# Fitting a minibinder to a bacterial oxidase-family domain

The starting design is a 64-residue minibinder that modelling cannot place on its target with any certainty. That target is a bacterial pyridoxamine 5'-phosphate oxidase N-terminal domain-containing protein.

Target sequence: MTMVLPDNVKKFLSKPNFAVVATVSPSGRPQATPVWFMLDGDDILINTAKGRVKLRNLHANPRVSLAIVDRDNPYAYVQIQGTVTGFDEKNGARDIDRLSVRYRGEKYNYQSGNTPADRVSVRIKPTGFSGIR

Starting design: VEVELDESDDEARKAAILVAFLNDGRADFLIEYKTDPNGDIYFYVTFRDRRTGKTYLLRLKLEP

Predicted structure:
Amino acid sequence: MTMVLPDNVKKFLSKPNFAVVATVSPSGRPQATPVWFMLDGDDILINTAKGRVKLRNLHANPRVSLAIVDRDNPYAYVQIQGTVTGFDEKNGARDIDRLSVRYRGEKYNYQSGNTPADRVSVRIKPTGFSGIR
Amino acid sequence: VEVELDESDDEARKAAILVAFLNDGRADFLIEYKTDPNGDIYFYVTFRDRRTGKTYLLRLKLEP
């Protein structure tokens, strides 16, 4: 049975804080990277690019963890366990633009060598959470 | 007792430590975000292992 995050946790997640996303390789090697994220209903949406280690890891093992810390209060944080339920290449470019507007106030700048066709949205359904305040 | 990881250390080792602490729930941690003059955002993550008292410091660059 899928988990729905409580309203107070969703309120915390509605702020444009950064998430550290944790993934594991097929051989069990862990990776953690900072990402932009947003809520989409009861799910968490992140965006990455083709060729990134985290994307290969999530294709092989959909189990994922996120740590989100309040930018203005480093003692306020939420940890979320989740499972990837979808990879969306069709809307990848749209979604990185939405994330870029949320965090930077402008569309995503592709000067880093990736293209709109490379972007992939990753949908994460929460399965657990914890927090320290 | 504190053990610091150098910023030049392998990103995979830094990630492994962070993931282990997140999955185990056994650490206290503090994360600070800092923006450099170029607008790049860095995470300075301090963990304290509750069982051993060891402290780790990681610096991660946000790359969307």

All structures and binding effects here are computed and would need experiments to confirm them. Each candidate is built from, and compared with, the best design so far, called the parent. Residues belong to the binder unless marked as the target's.

## The helix and first strand

Does Asn23Tyr/Tyr33His leave predicted binding increased, decreased or unchanged? Greatly increased, and this candidate becomes the parent. The binder now has a defined pose. On the helix, Tyr23 hydrogen-bonds to the backbone of target Ala22 and Arg63, while His33, on the first strand, rests against target Phe18. Either mutation, or both, could be responsible.

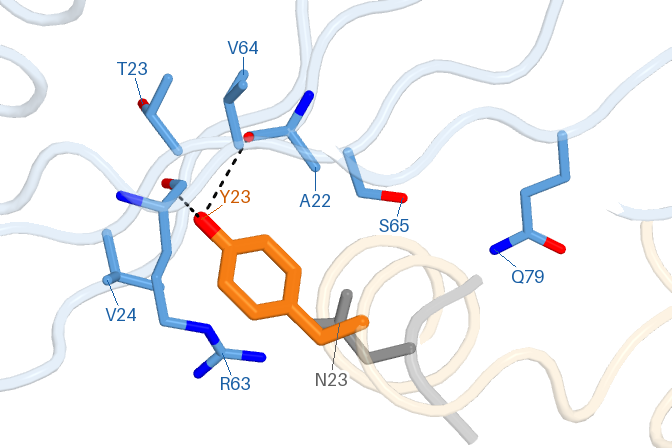
Asn23Tyr, with the old side chain gray, the new one orange, and target residues including Ala22, Arg63 and Ser65 blue. Only one of the repeated predictions is pictured each time, with dashes for its possible hydrogen bonds; only those that persist from model to model count as bonds in the text.

Is Val19Ala/Phe29Leu predicted to bind more strongly than the parent, or more weakly? More strongly, so both mutations stay. The smaller helix residue Ala19 lets go of target Ala22 but still meets target Pro30, Gln31 and Ala32. Leu29 gives up target Ala67 and adds a backbone hydrogen bond to target Tyr77. Less bulk may help the surfaces settle together.

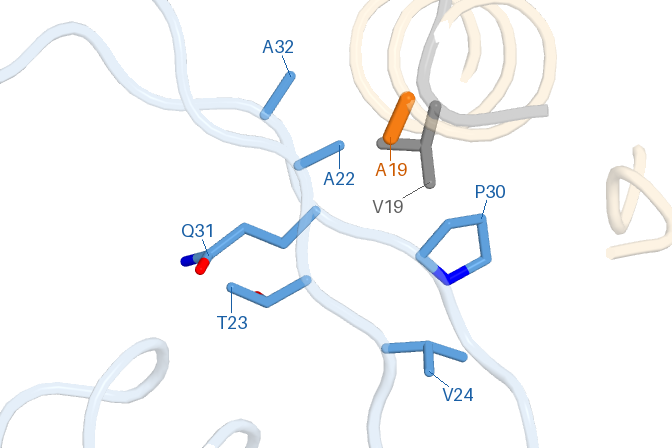
Val19Ala beside target Ala22, Pro30, Gln31 and Ala32.

Is Tyr23Leu/Leu57Glu tolerated without loss of predicted affinity? Yes, it even improves, and the pair is carried forward. Leu23 fills much of tyrosine's site and also touches target Val24, while Asp24 gains a salt bridge to target Arg63. Position 57, on the third strand, has no lasting target contact before or after, although its contribution cannot be separated out.

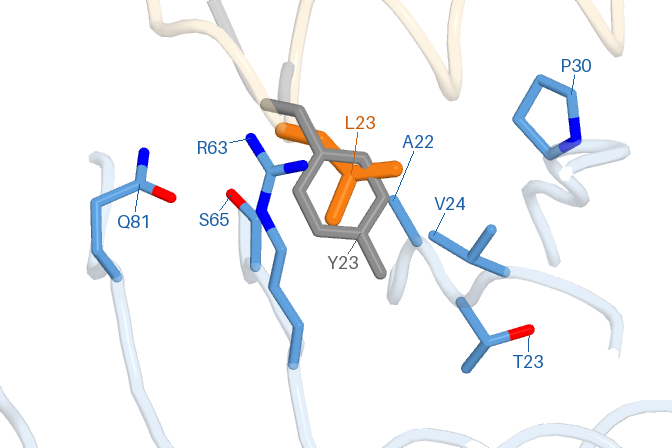
Tyr23Leu among target Ala22, Val24, Arg63 and Ser65.

## The strands and the tail

Does Ile31Leu/Pro64Glu make the binder bind better? No, it is predicted to bind worse, and the parent stays. Leu31 reaches target Val20 but loses the first strand's backbone hydrogen bond to target Pro74. At the tail, Glu64 adds a salt bridge to target Arg104, yet the new contacts apparently do not cover the losses.

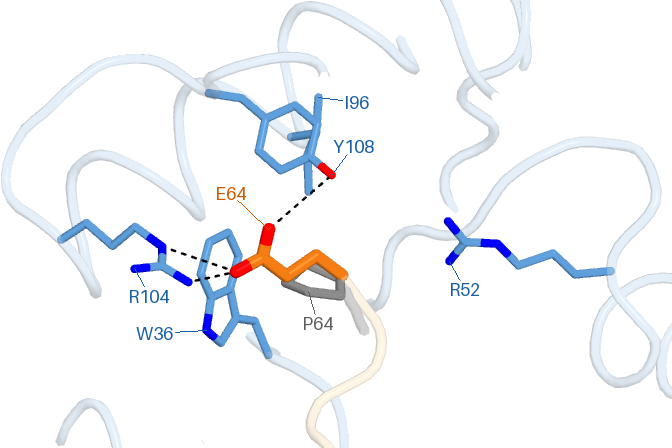
Pro64Glu near target Trp36, Arg52, Arg104 and Tyr108.

What is the predicted effect of Ala27Lys/Arg50Glu on binding? Strongly negative, so neither is kept. On the first strand, Lys27 loses alanine's backbone hydrogen bond to target Gln79, and the Asp24 salt bridge also disappears. Loop residue Arg50 only grazes target Tyr77 and Gln79, and Glu50 makes no lasting contact. Neither new charge finds a partner on the target.

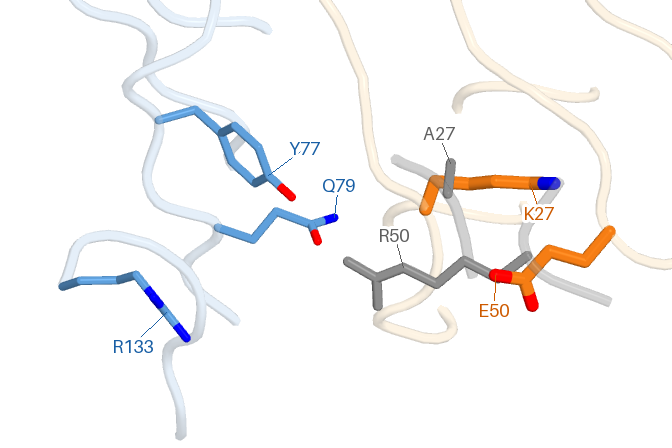
Ala27Lys/Arg50Glu with target Tyr77, Gln79 and Arg133.

How does Leu60Phe/Glu63Leu affect the computed favorability of binding? It falls sharply, and the candidate is dropped. On the third strand, Phe60 keeps leucine's contacts with target Val20 and Pro34 and adds target Ala32 and Thr33. Position 63 retains its backbone hydrogen bond to target Arg52. Leu29 loses its bond to target Tyr77, perhaps because the ring shifts the sheet.

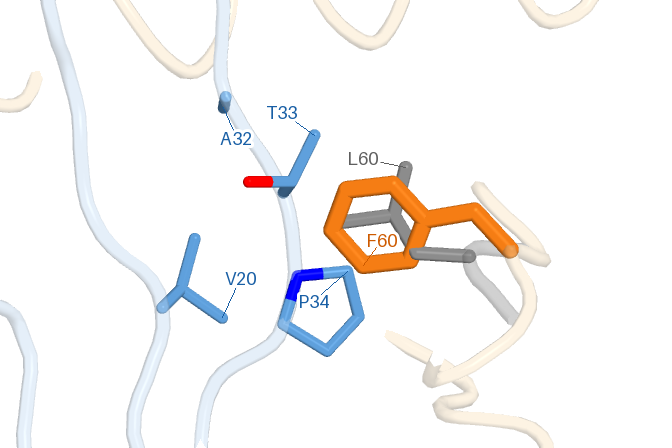
Leu60Phe beside target Val20, Ala32, Thr33 and Pro34.

Does Leu60His raise predicted binding, lower it or leave it alone? It lowers it greatly, so leucine stays. Histidine hydrogen-bonds to the backbone of target Ala32 but leaves target Val20, and Leu22 and Leu29 lose backbone hydrogen bonds. A polar ring seems a poor match for this greasy patch.

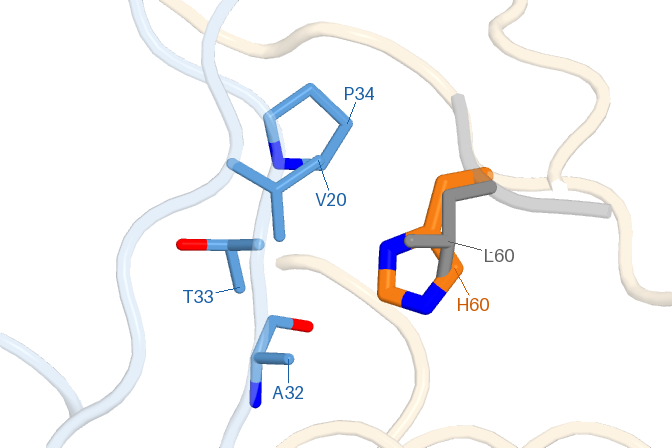
Leu60His with target Val20, Ala32, Thr33 and Pro34.

Which describes Leu30Ile/Ile31Tyr, a stronger binder or a weaker one? A weaker one in the prediction, and it is set aside. Ile30 touches target Pro74 and Tyr75 just as leucine does. Tyr31 hydrogen-bonds to the backbone of target Phe18 and Val69, but gives up the backbone pairing with target Pro74, which may matter more.

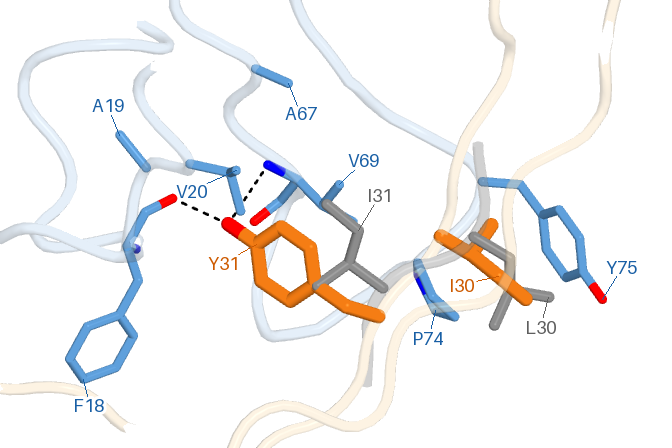
Leu30Ile/Ile31Tyr near target Phe18, Val69, Pro74 and Tyr75.

## The helix face and second strand

Can the parent take Ala19Val without losing affinity? No, predicted affinity drops steeply, and alanine stays. Its fit against target Pro30, Gln31 and Ala32 gives way to a binder with no reliable placement. Valine does allow a pose in the earlier design with Tyr23 and Phe29, so the room here probably depends on the surrounding residues.

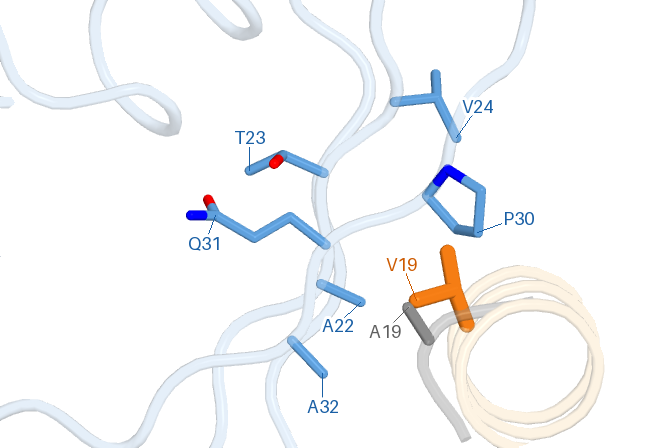
Ala19Val beside target Ala22, Pro30, Gln31 and Ala32.

Does Phe43Leu improve binding? Yes, predicted binding goes up, and this is the new parent. On the second strand, Leu43 keeps target Phe18 and Pro34 while releasing target Val20, and Leu62 now reaches target Phe18 too. The smaller side chain may let its neighbors close around that ring.

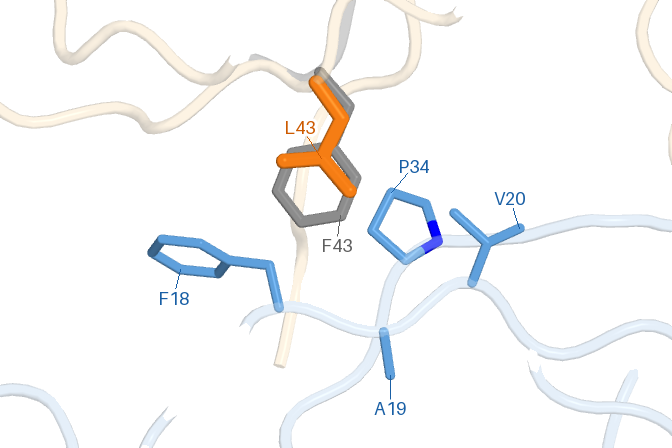
Phe43Leu among target Phe18, Val20 and Pro34.

In brief, what is the effect of Ala19Lys on modelled binding? Very negative, and it is not kept. The binder no longer docks convincingly. A long, charged side chain probably cannot fit where alanine's methyl group meets the target.

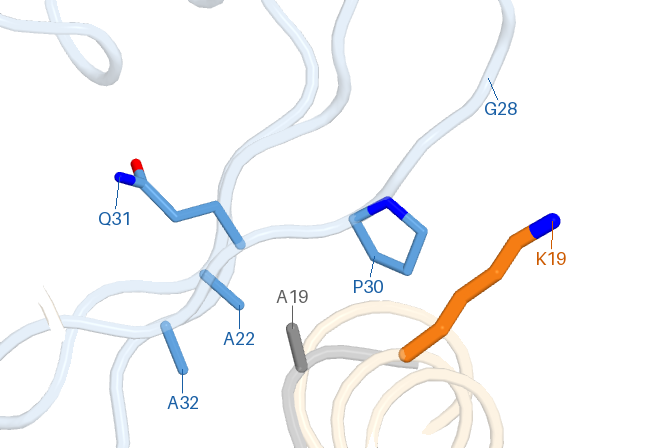
Ala19Lys laid onto the parent's pose, with target Pro30, Gln31 and Ala32.

What happens to the computed favorability of binding with Leu23Glu? It goes far down, so leucine remains. Glutamate forms a salt bridge with target Arg63 but abandons leucine's packing, including that against target Ala22, Val24 and Val64. Nearby backbone hydrogen bonds vanish too. Charge pairing appears unable to replace nonpolar contact here.

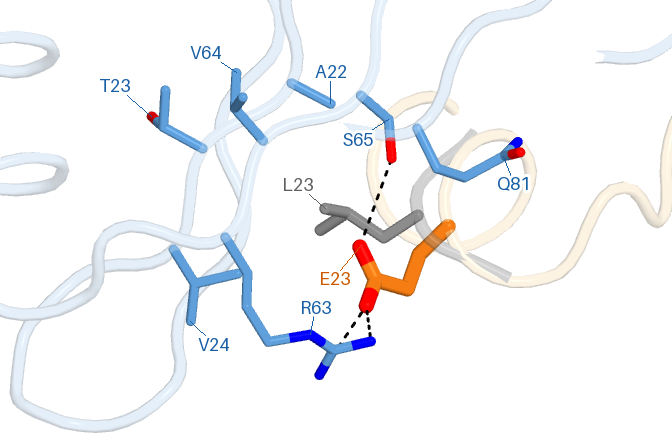
Leu23Glu among target Ala22, Val24, Arg63 and Val64.

Is predicted binding increased, decreased or unchanged by Ala19Lys/Glu63Phe? Greatly decreased, and the parent stands. No dependable pose emerges. Lys19 alone has the same effect, so this says little about phenylalanine in the tail.

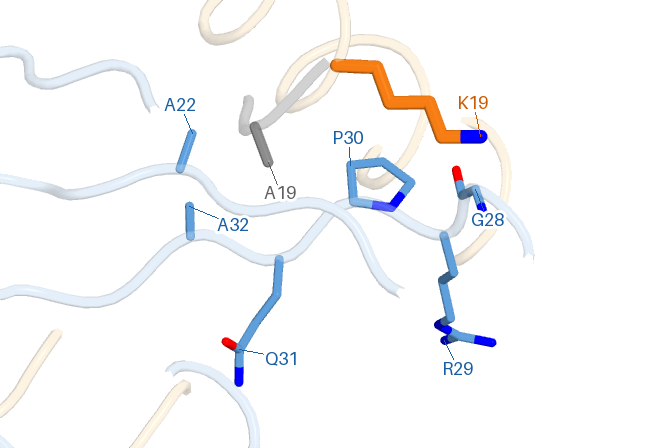
Ala19Lys from this pair, overlaid on the parent's pose near target Pro30, Gln31 and Ala32.

Should we expect Ala19Gly/Leu43Val to bind more strongly or more weakly? More weakly, by prediction, and neither is adopted. Gly19 merely brushes the patch that alanine rests on, and Val43 keeps target Pro34 but loses target Phe18. Both residues may be too small for their sites.

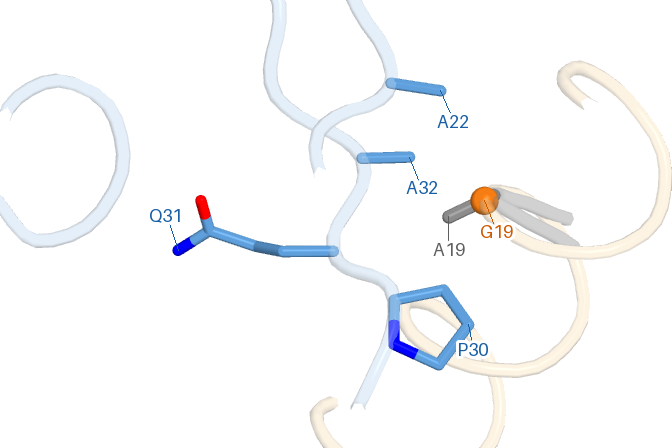
Ala19Gly beside target Ala22, Pro30, Gln31 and Ala32.

## Across the helix and sheet

Is Ala19Thr/Glu32Tyr tolerated? No, much predicted affinity is lost, and the parent is retained. Thr19 adds hydrogen bonds to the backbone of target Gln31 and Ala32, but Leu22 and Leu23 lose contacts, suggesting a displaced helix. Tyr32 touches target Pro74, as glutamate does.

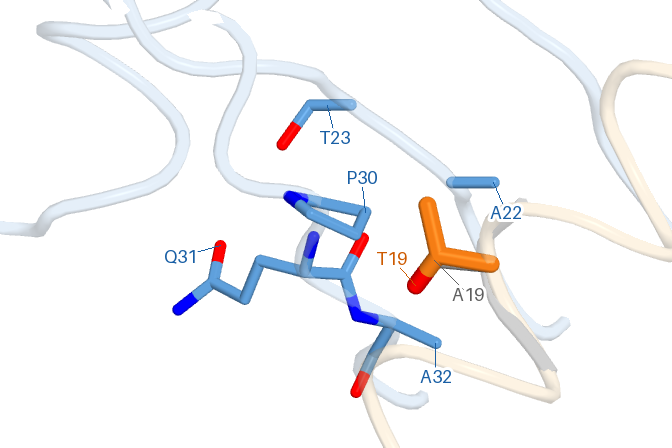
Ala19Thr near target Ala22, Pro30, Gln31 and Ala32.

Does Ile31Trp/His33Tyr help binding? No, modelled binding is far worse, and the pair is discarded. Trp31 spreads over more of the target but loses the backbone pairing with target Pro74. Tyr33 keeps histidine's packing without its hydrogen bond to the backbone of target Arg71. The larger rings may push the first strand out of place.

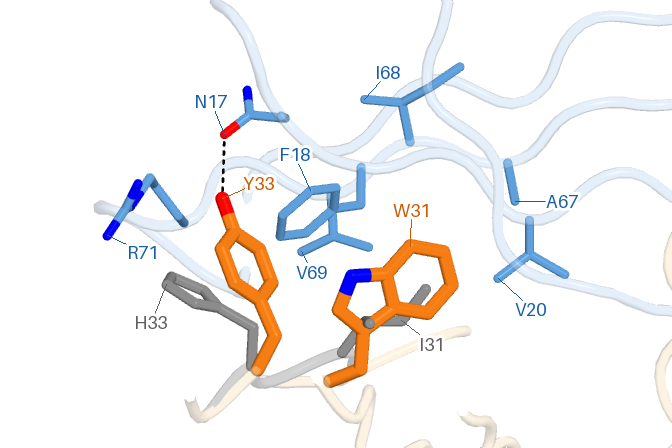
Ile31Trp/His33Tyr with target Phe18, Val20, Val69 and Arg71.

What is the expected effect of Ala20Ile/Leu60Asn on binding? Strongly negative, so the parent stays. On the helix, Ile20 firms up a glancing contact with target Pro30. Asn60, like histidine before it, trades contact with target Val20 for a hydrogen bond to the backbone of target Ala32, plausibly a costly exchange.

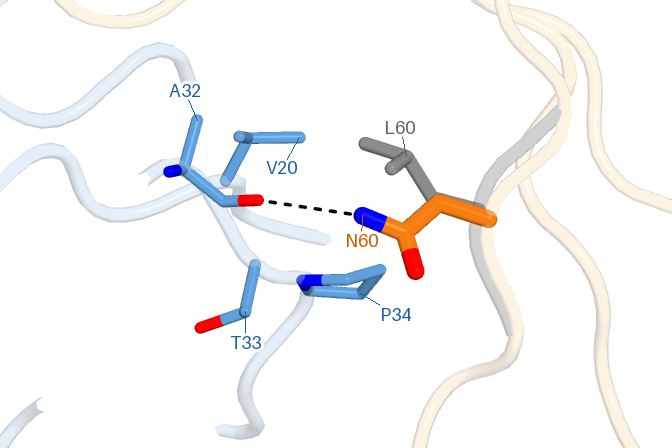
Leu60Asn beside target Val20, Ala32, Thr33 and Pro34.

How does the predicted favorability of binding respond to Ala19Thr/Leu29Tyr? It drops a long way, and neither is kept. Thr19 again gains hydrogen bonds while Leu22 and Leu23 lose packing. Tyr29 still touches target Tyr77, but loses the backbone hydrogen bond to it and the contact with target Gln79.

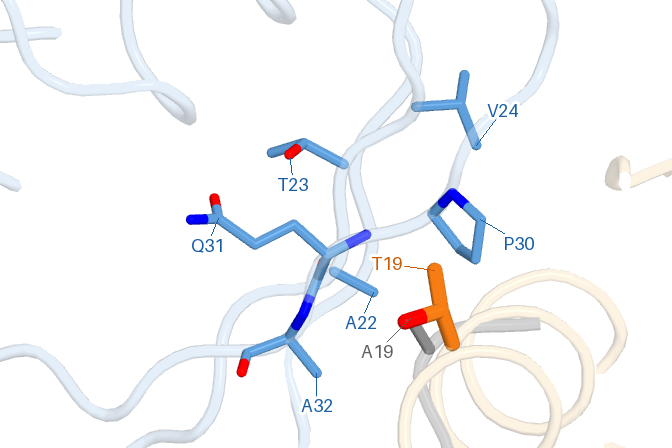
Ala19Thr from this pair, with target Ala22, Pro30, Gln31 and Ala32.

## The whole interface

The best design overall is the Phe43Leu candidate, predicted to bind far better than the start. It carries Val19Ala/Asn23Leu/Phe29Leu/Tyr33His/Phe43Leu/Leu57Glu and has a confidently modelled interface.

Final sequence: VEVELDESDDEARKAAILAAFLLDGRADLLIEHKTDPNGDIYLYVTFRDRRTGKTYELRLKLEP

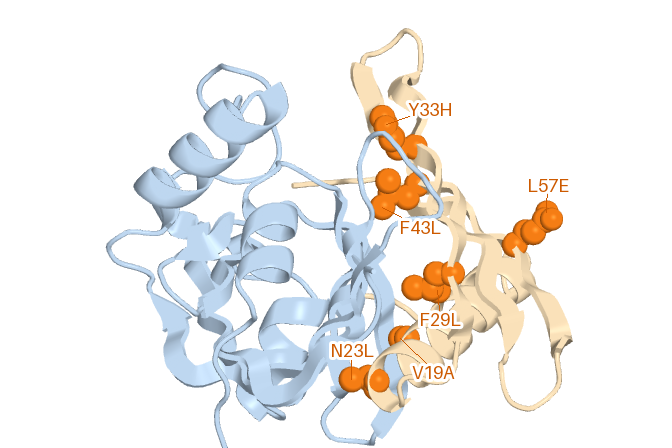
The final complex, with the target pale blue, the binder pale orange and side chains that differ from the start as orange spheres.

On the helix, the predictions favor alanine at 19, against target Pro30, Gln31 and Ala32, and leucine at 23, against target Ala22, Val24 and Val64. Leu22 adds nonpolar packing, and Asp24 pairs with target Arg63.

Along the first strand, they favor Ala27, Leu29 and Ile31, whose backbones hydrogen-bond to target Gln79, Tyr77 and Pro74 respectively, and His33 beside target Phe18 and Arg71. These preferences come from paired mutations and are less certain individually. Leucines at 43, 60 and 62 cover the nonpolar patch of target Phe18, Val20 and Pro34, and Pro64 sits against target Trp36 and Tyr108.

The predictions argue against anything larger than alanine at 19, glutamate at 23, polar residues at 60, and probably aromatic rings at 29, 31, 43 and 60. Overall, they favor small to medium nonpolar side chains that preserve the backbone hydrogen bonds, since an added contact here often comes with the loss of others.